# Nanobody variants against a lipoyl-binding domain-containing protein

The target, a lipoyl-binding domain-containing protein from the PVC group: MKLKMKMPDLSANEAEIEVVRWLIEPGQAVKRGQPLVEVQTDKAVVEVEALATGVLVEHCVAPGAVVTVGQAIAVLEIAELP

The starting nanobody, numbered sequentially like the target: QVQLVESGGGVVQAGGSLRLSCAASGSISNADILAWYRQAPGNVRRLVAAIIVRDDSENYEDSVRGRFTISRDNAENTVSLQMNSLKPEDTAIYYCNVDFYNRGLGKEYQSWGQGTQVTVSS

A model of the two together, with the target as the first chain:
């Protein structure tokens, strides 16, 4: 099952968040809590973490893109359970 | 850990509808993921639908998208799955799952129900 990961609330004053760089590439395994992408808010550079364990399938946004809270940023493929 | 009890399964004709319910013994408002899984005979248990609690977003397996709706009621501590336009391929045991992530320990805690049988006849 593919799980669409949305930009979380980073408690910034402005709604706009800039994608700085991806730390994980499509096809790579990810663990819940692992940093996926660096973003710039009006307050700081922040790492956004994977919300589930699986495989990163897609970057929905490129570096330099400006996104808002709730916008899709990644797709994760969730493994089948034992 | 919360205890989960599913209900609402049964036998239904193709094209019919069922509503599954999952009652939790405690609060689910601080869970990370609320989910329904299913397991057909001879197959692995597969994720069908999930709610990401922090943003209340819904995610569905492609084969059920547009037919199934996951929902929650934090006041009643319930997770539900409305299943419409049922197909014989939807025949499975359906399991409720609640996932908690402790960021301080880096550790997941999952609770599972006993499962409820859904049988769709043609």
């Amino acid at each position: 099952m593919k799980l669409k990961m949305k930009m979380p609330d980073l408690s910034a004053n402005e709604a706009e968040i800039e994608v700085v760089r991806w730390l994980i590439e499509p096809g790579q395994a990810v663990k819940r809590g692992q940093p996926l992408v660096e973003v710039q808010t009006d307050k700081a550079v922040v790492e956004v973490e994977a919300l589930a364990t699986g495989v990163l399938v897609e970057h929905c946004v490129a570096p330099g893109a400006v996104v808002t809270v709730g916008q899709a940023i990644a797709v994760l493929e969730i493994a089948e359970l034992p | 850990q919360v205890q989960l009890v599913e209900s609402g399964g049964g036998v239904v004709q193709a094209g019919g509808s069922l509503r599954l319910s999952c009652a939790a013994s405690g609060s689910i408002s601080n869970a990370d993921i609320l989910a329904w899984y299913r397991q057909a005979p001879g197959n692995v248990r597969r994720l069908v639908a999930a709610i990401i609690v922090r943003d209340d977003s819904e995610n569905y397996e492609d084969s059920v998208r547009g037919r199934f709706t996951i929902s929650r009621d934090n006041a009643e501590n319930t997770v539900s799955l409305q299943m419409n336009s049922l197909k014989p391929e939807d025949t499975a045991i359906y399991y409720c799952n609640v996932d908690f992530y402790n960021r301080g320990l880096g550790k997941e805690y999952q609770s599972w129900g006993q499962g409820t049988q859904v049988t769709v006849s043609s």

Every structure and binding outcome here is a computed prediction, and none has been measured.

## I33E

True or false: relative to the template (the best design so far), I33E is predicted to favor binding. False; it strongly disfavors it. Binder I33, in CDR1, only grazes target R32 and L51. Glutamate might seem a partner for that arginine, but the variant finds no reliable pose, perhaps because the site needs a bulky nonpolar group.

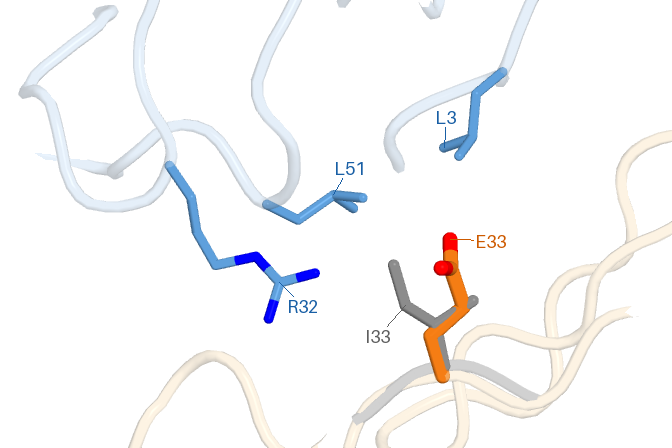
I33E laid onto the template's pose near target L3, R32 and L51, with the old side chain gray, the new one orange and target residues blue. Throughout, dashed lines are the polar contacts of just the one model drawn; the text counts only contacts that most of the models share.

## I33V

Does I33V retain, exceed or fall short of the template's predicted binding? It falls far short. Valine keeps the nonpolar character and is just one carbon smaller, yet the model cannot place this variant with confidence. Isoleucine's exact size may matter more than its light contacts suggest.

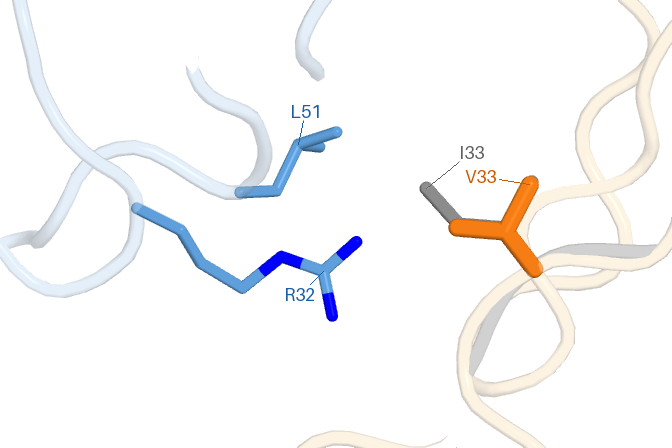
I33V laid onto the template's pose near target R32 and L51.

## N59R

Is predicted binding preserved, improved or reduced following N59R? Greatly reduced. In CDR2, binder N59 rests against target L3 and hydrogen-bonds to the backbone of target K4. Arginine yields no dependable pose, plausibly because it is too long to reproduce that close-range bond to a strand.

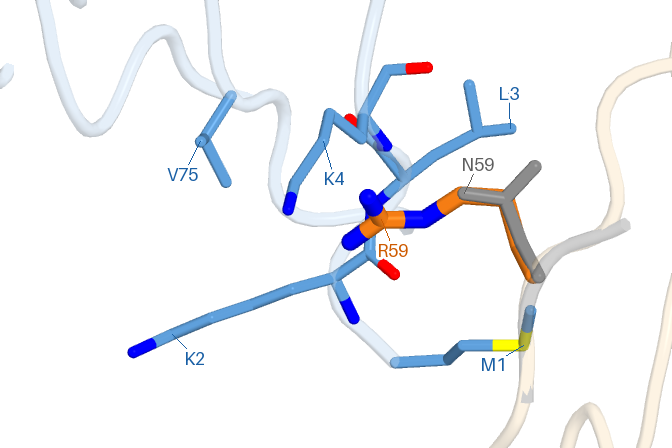
N59R laid onto the template's pose near target K2, L3 and K4.

## F100G

Does F100G leave the nanobody binding better or worse in the model? Much worse. Binder F100, in CDR3, has no lasting contact with the target, so lost contacts cannot explain the uncertain docking. Trading a ring for flexible glycine may loosen the loop that presents binder D99 and Y101 to target R32.

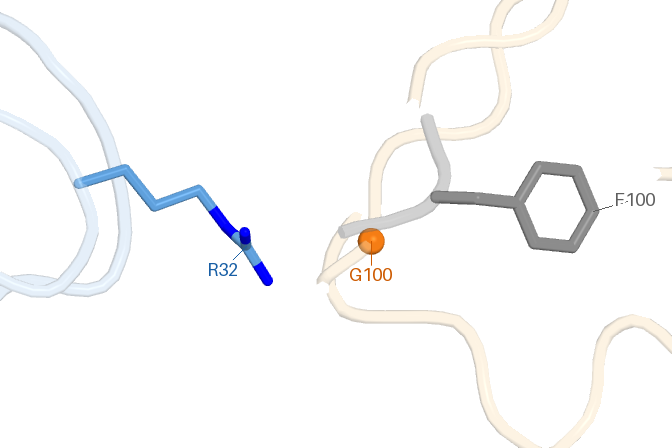
F100G near target R32.

## S57D+E58T+Q110N

Is predicted binding lost with S57D+E58T+Q110N? Yes, it declines. Binder S57, in CDR2, lies against target K6, while E58 in CDR2 and Q110 in CDR3 make no persistent contact. No trustworthy pose emerges, and the decline cannot be assigned to any one change.

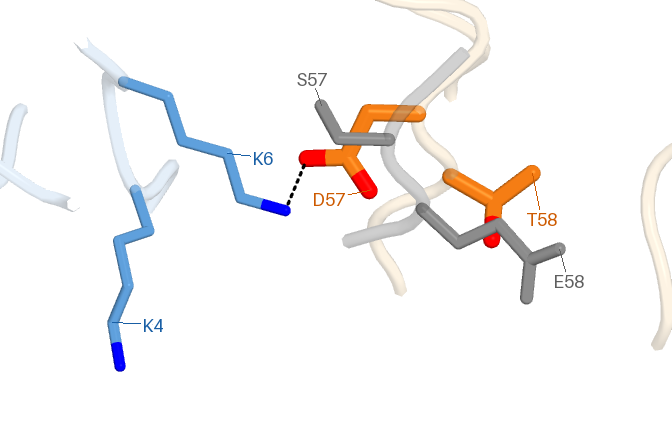
S57D+E58T near target K4 and K6.

## Y101W

Suppose I need predicted binding at least as good as the template's: does Y101W clear that bar? Yes, and surpasses it. Binder Y101 leans on target R32 and hydrogen-bonds to its backbone. Tryptophan gives up that bond but covers both target R32 and G33. Its broader ring probably suits the flat arginine group and the exposed backbone at glycine. Y101W joins the template.

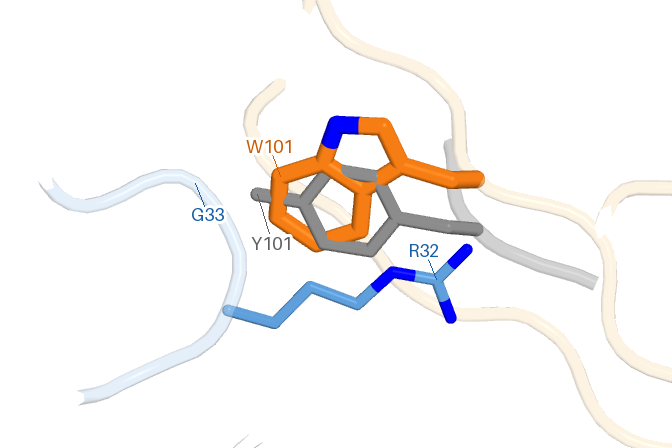
Y101W with target R32 and G33.

## G106K

True or false: G106K is expected to favor binding over the template. True. Neither glycine nor lysine at this CDR3 position holds a contact with the target, although binder R54 gains a hydrogen bond to the backbone of target K6. The benefit seems indirect, perhaps arising from loop shape or charge. G106K is carried forward.

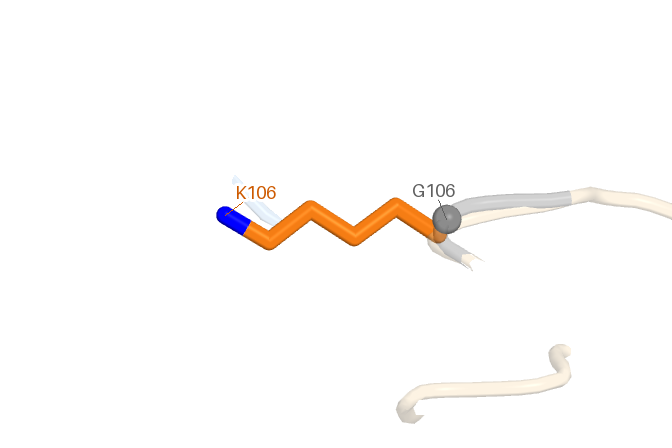
G106K, with no target residue close enough to be drawn.

## D99P

Does D99P retain, exceed or fall short of the template's modelled binding? It falls short by a wide margin. Binder D99 forms a salt bridge with target R32, and the proline variant has no convincing pose. Proline both removes the charge and constrains the CDR3 backbone, and either could be responsible.

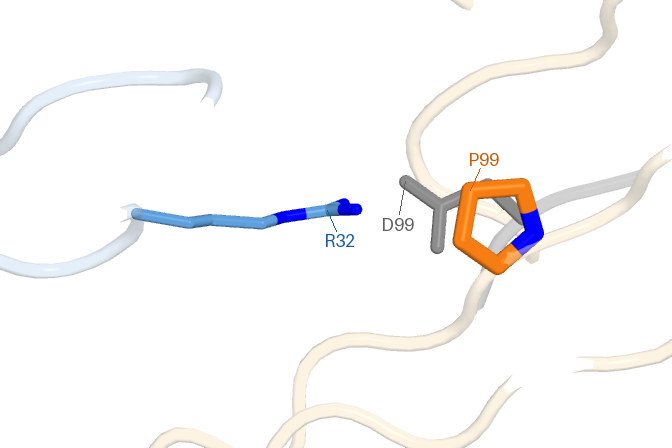
D99P near target R32.

## N59Y

Is computed binding preserved, improved or reduced following N59Y? Sharply reduced. The variant does not settle reliably on the target. Like arginine, tyrosine is much larger than asparagine and probably cannot replace its hydrogen bond to the backbone of target K4.

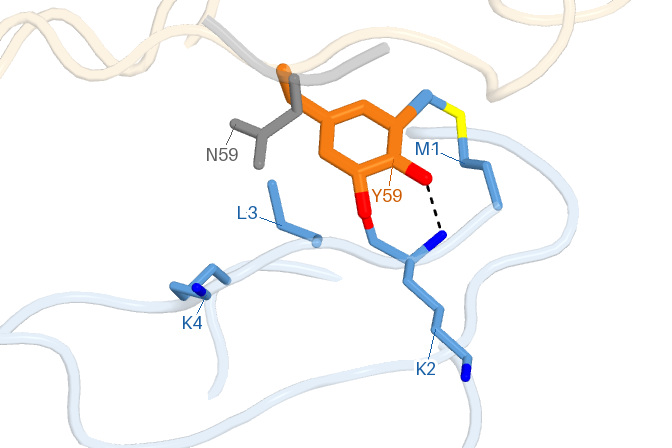
N59Y near target K2, L3 and K4.

## D55F

Does D55F make predicted binding better or worse? Far worse. Binder D55, in CDR2, sits against target K6, and with phenylalanine the placement becomes uncertain. A small acidic side chain may suit this lysine's surroundings better than a large nonpolar ring.

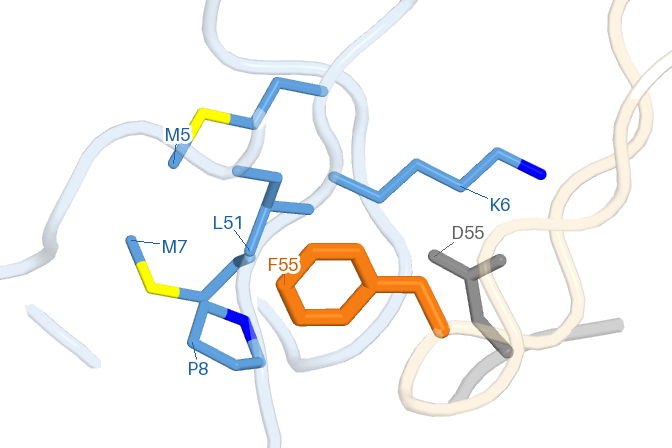
D55F near target K6, P8 and L51.

## A50L+I52V+E108I

Is modelled binding lost with A50L+I52V+E108I? No, it improves. In CDR2, binder A50 scarcely reaches target M1, whereas leucine packs against both M1 and L3. The smaller V52 lets go of target L3 but keeps L51. In CDR3, I108 lies against target R32, replacing glutamate's salt bridge.

Two hydrogen bonds disappear, from binder R45 and R54 to the backbones of target L81 and K6, respectively. Better nonpolar packing may outweigh these losses, though no single change can be credited. All three enter the template.

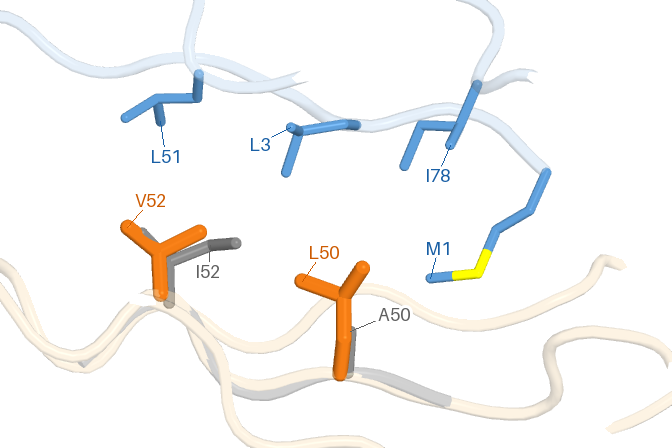
A50L+I52V with target M1, L3, L51 and I78.

## D55F on the updated template

Does D55F now at least match the template's predicted binding? No, it falls far below. Binder D55 only brushes target K6 in this template, yet phenylalanine again leaves the pose unresolved. So slight a contact does little to explain so large a loss.

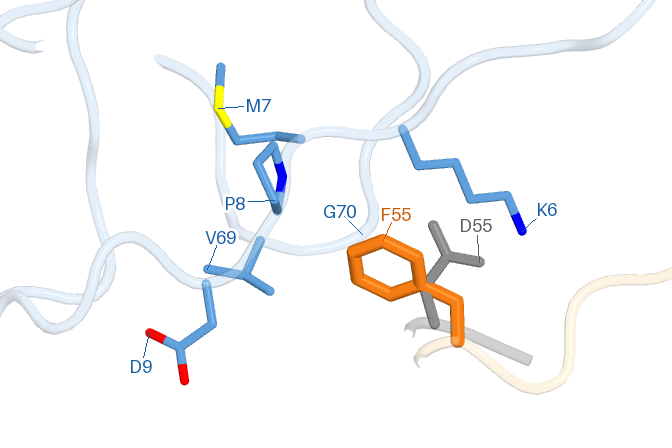
D55F near target K6, P8, D9 and G70.

## D32E+D55F+S57D

True or false: D32E+D55F+S57D is predicted to favor binding. False; it disfavors it heavily. In CDR1, binder D32 skims target R32, while E32 meets target L51 instead. Binder F55 touches target K6 and G70, and D57 forms a salt bridge with K6.

Other contacts appear, including a hydrogen bond from binder R103 to the backbone of target E47. However, binder R54 leaves target L51, and N59 loses its bond to target K4. The new contacts apparently fail to make up for the old, though the three changes cannot be separated here.

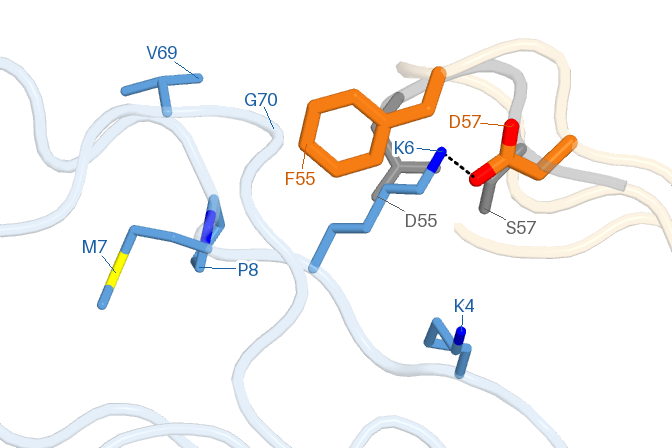
D55F+S57D with target K4, K6 and G70.

## S57D

Does S57D alone retain, exceed or fall short of the template's expected binding? It falls far short. Aspartate keeps serine's contact with target K6 and adds a salt bridge, while binder W101 slips off target G33. The contacts do not fully explain the drop, but an exposed salt bridge may not repay the cost of stripping water from its charges.

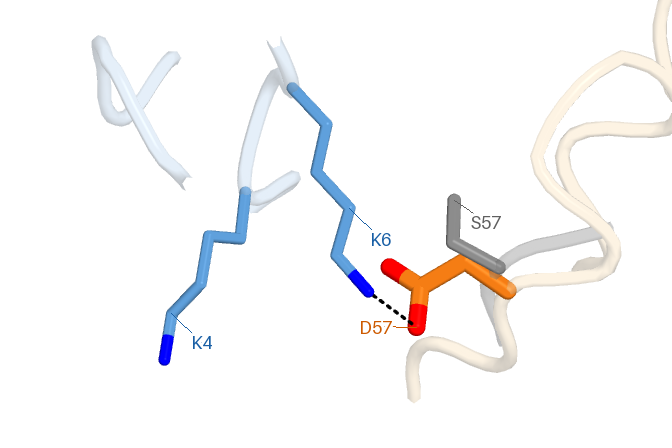
S57D with target K4 and K6.

## N59Y on the updated template

Is predicted binding preserved, improved or reduced by N59Y in this setting? Greatly reduced. Tyrosine packs against target L3 and K4, but the backbone hydrogen bond is gone and the pose shifts. Binder R45 gains contact with target L81, while binder L50 and R54 lose target M1 and L51, respectively. This supports the inference that compact asparagine helps align the interface.

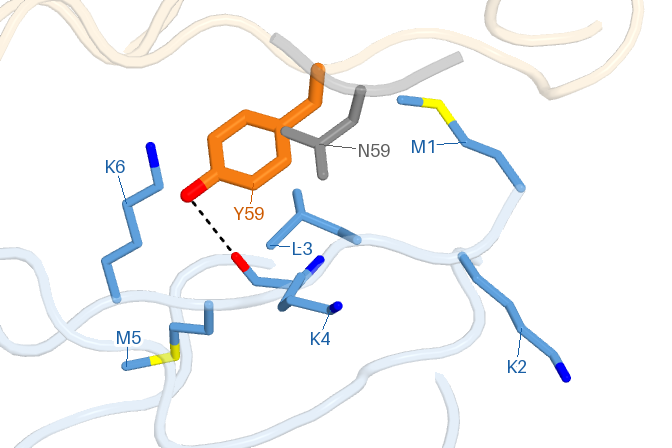
N59Y with target M1, L3 and K4.

## I33V on the updated template

Does I33V now leave modelled binding better or worse? Much worse. Valine still grazes target R32 but loses isoleucine's faint touch on target L51. That difference hardly accounts for the outcome, so binder I33 may also support the neighboring loops.

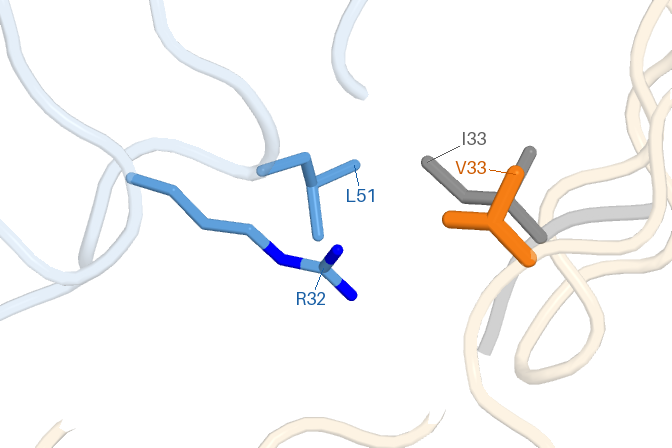
I33V near target R32 and L51.

## R54M

Is predicted binding lost with R54M? Yes, it weakens. Binder R54, in CDR2, lies across target P8 and L51, whereas methionine keeps only P8. Arginine's longer reach probably lets it span both nonpolar residues.

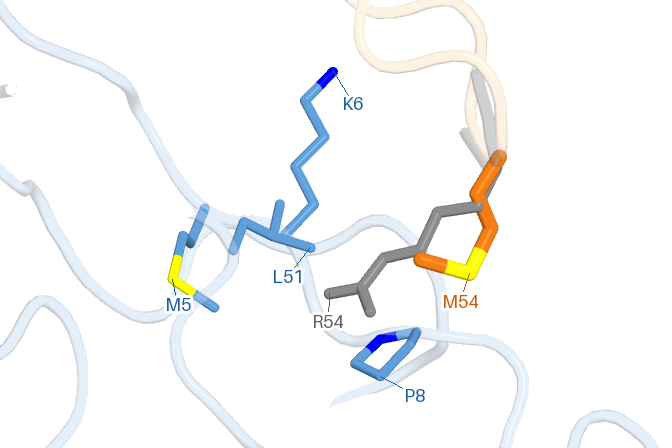
R54M near target P8 and L51.

## D32L

If I need to match the template's computed binding, will D32L do? No, it misses by a long way. Binder D32 makes only glancing contact with target R32, but leucine produces no credible pose. Aspartate may contribute through charge or CDR1 shape; the contacts leave this open.

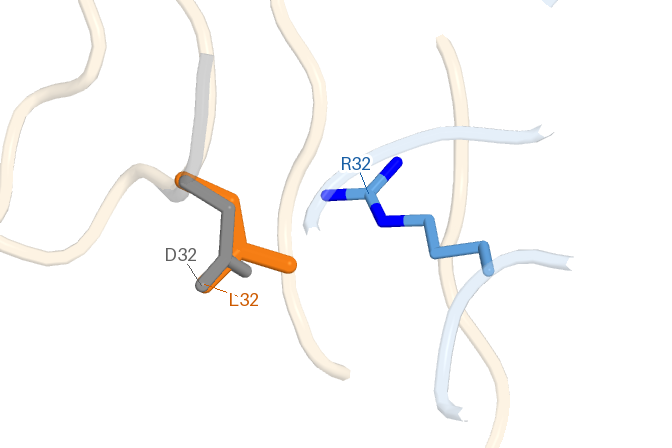
D32L laid onto the template's pose near target R32.

## R54D

True or false: R54D is expected to favor binding. False; it disfavors it. Short, charged aspartate holds neither target P8 nor L51 and makes no other stable contact. As with methionine, insufficient reach is a likely reason.

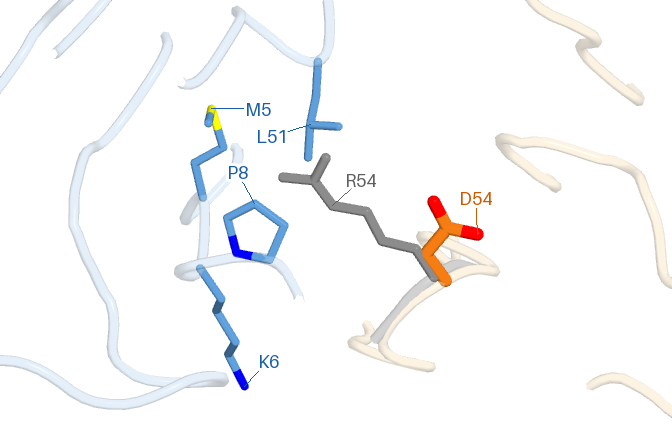
R54D near target P8 and L51.

## The resulting design

The best design carries A50L+I52V+Y101W+G106K+E108I. It has a confidently modelled interface and is predicted to bind far better than the starting nanobody.

Its sequence: QVQLVESGGGVVQAGGSLRLSCAASGSISNADILAWYRQAPGNVRRLVALIVVRDDSENYEDSVRGRFTISRDNAENTVSLQMNSLKPEDTAIYYCNVDFWNRGLKKIYQSWGQGTQVTVSS

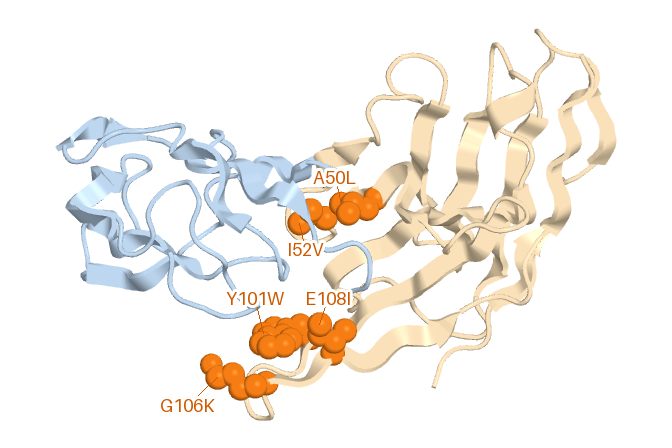
The final complex, with the target pale blue, the binder pale orange and side chains that differ from the start as orange spheres.

## What does this target want from a binder?

The predictions favor aliphatic side chains over the target's nonpolar patch: binder L47 on target M1 and I78, L50 on M1 and L3, and V52 on L51. Next to these, they favor a long arginine at binder 54 spanning target P8 and L51, a small serine at 57 beside target K6, and asparagine at 59 bonding to the backbone of target K4.

Around target R32, the preferred binder has acidic D99, a broad aromatic W101 and nonpolar I108, although I108, L50 and V52 are tested only together. Binder R46 and R103 add salt bridges to target E80 and E49, and K106 appears to help indirectly.

The predictions argue against bulk at binder 55 or 59, shorter side chains at 54, proline at 99, and aspartate at 57 despite its salt bridge. They also favor keeping binder D32, I33 and F100, which touch the target little or not at all yet are costly to replace in the variants tried.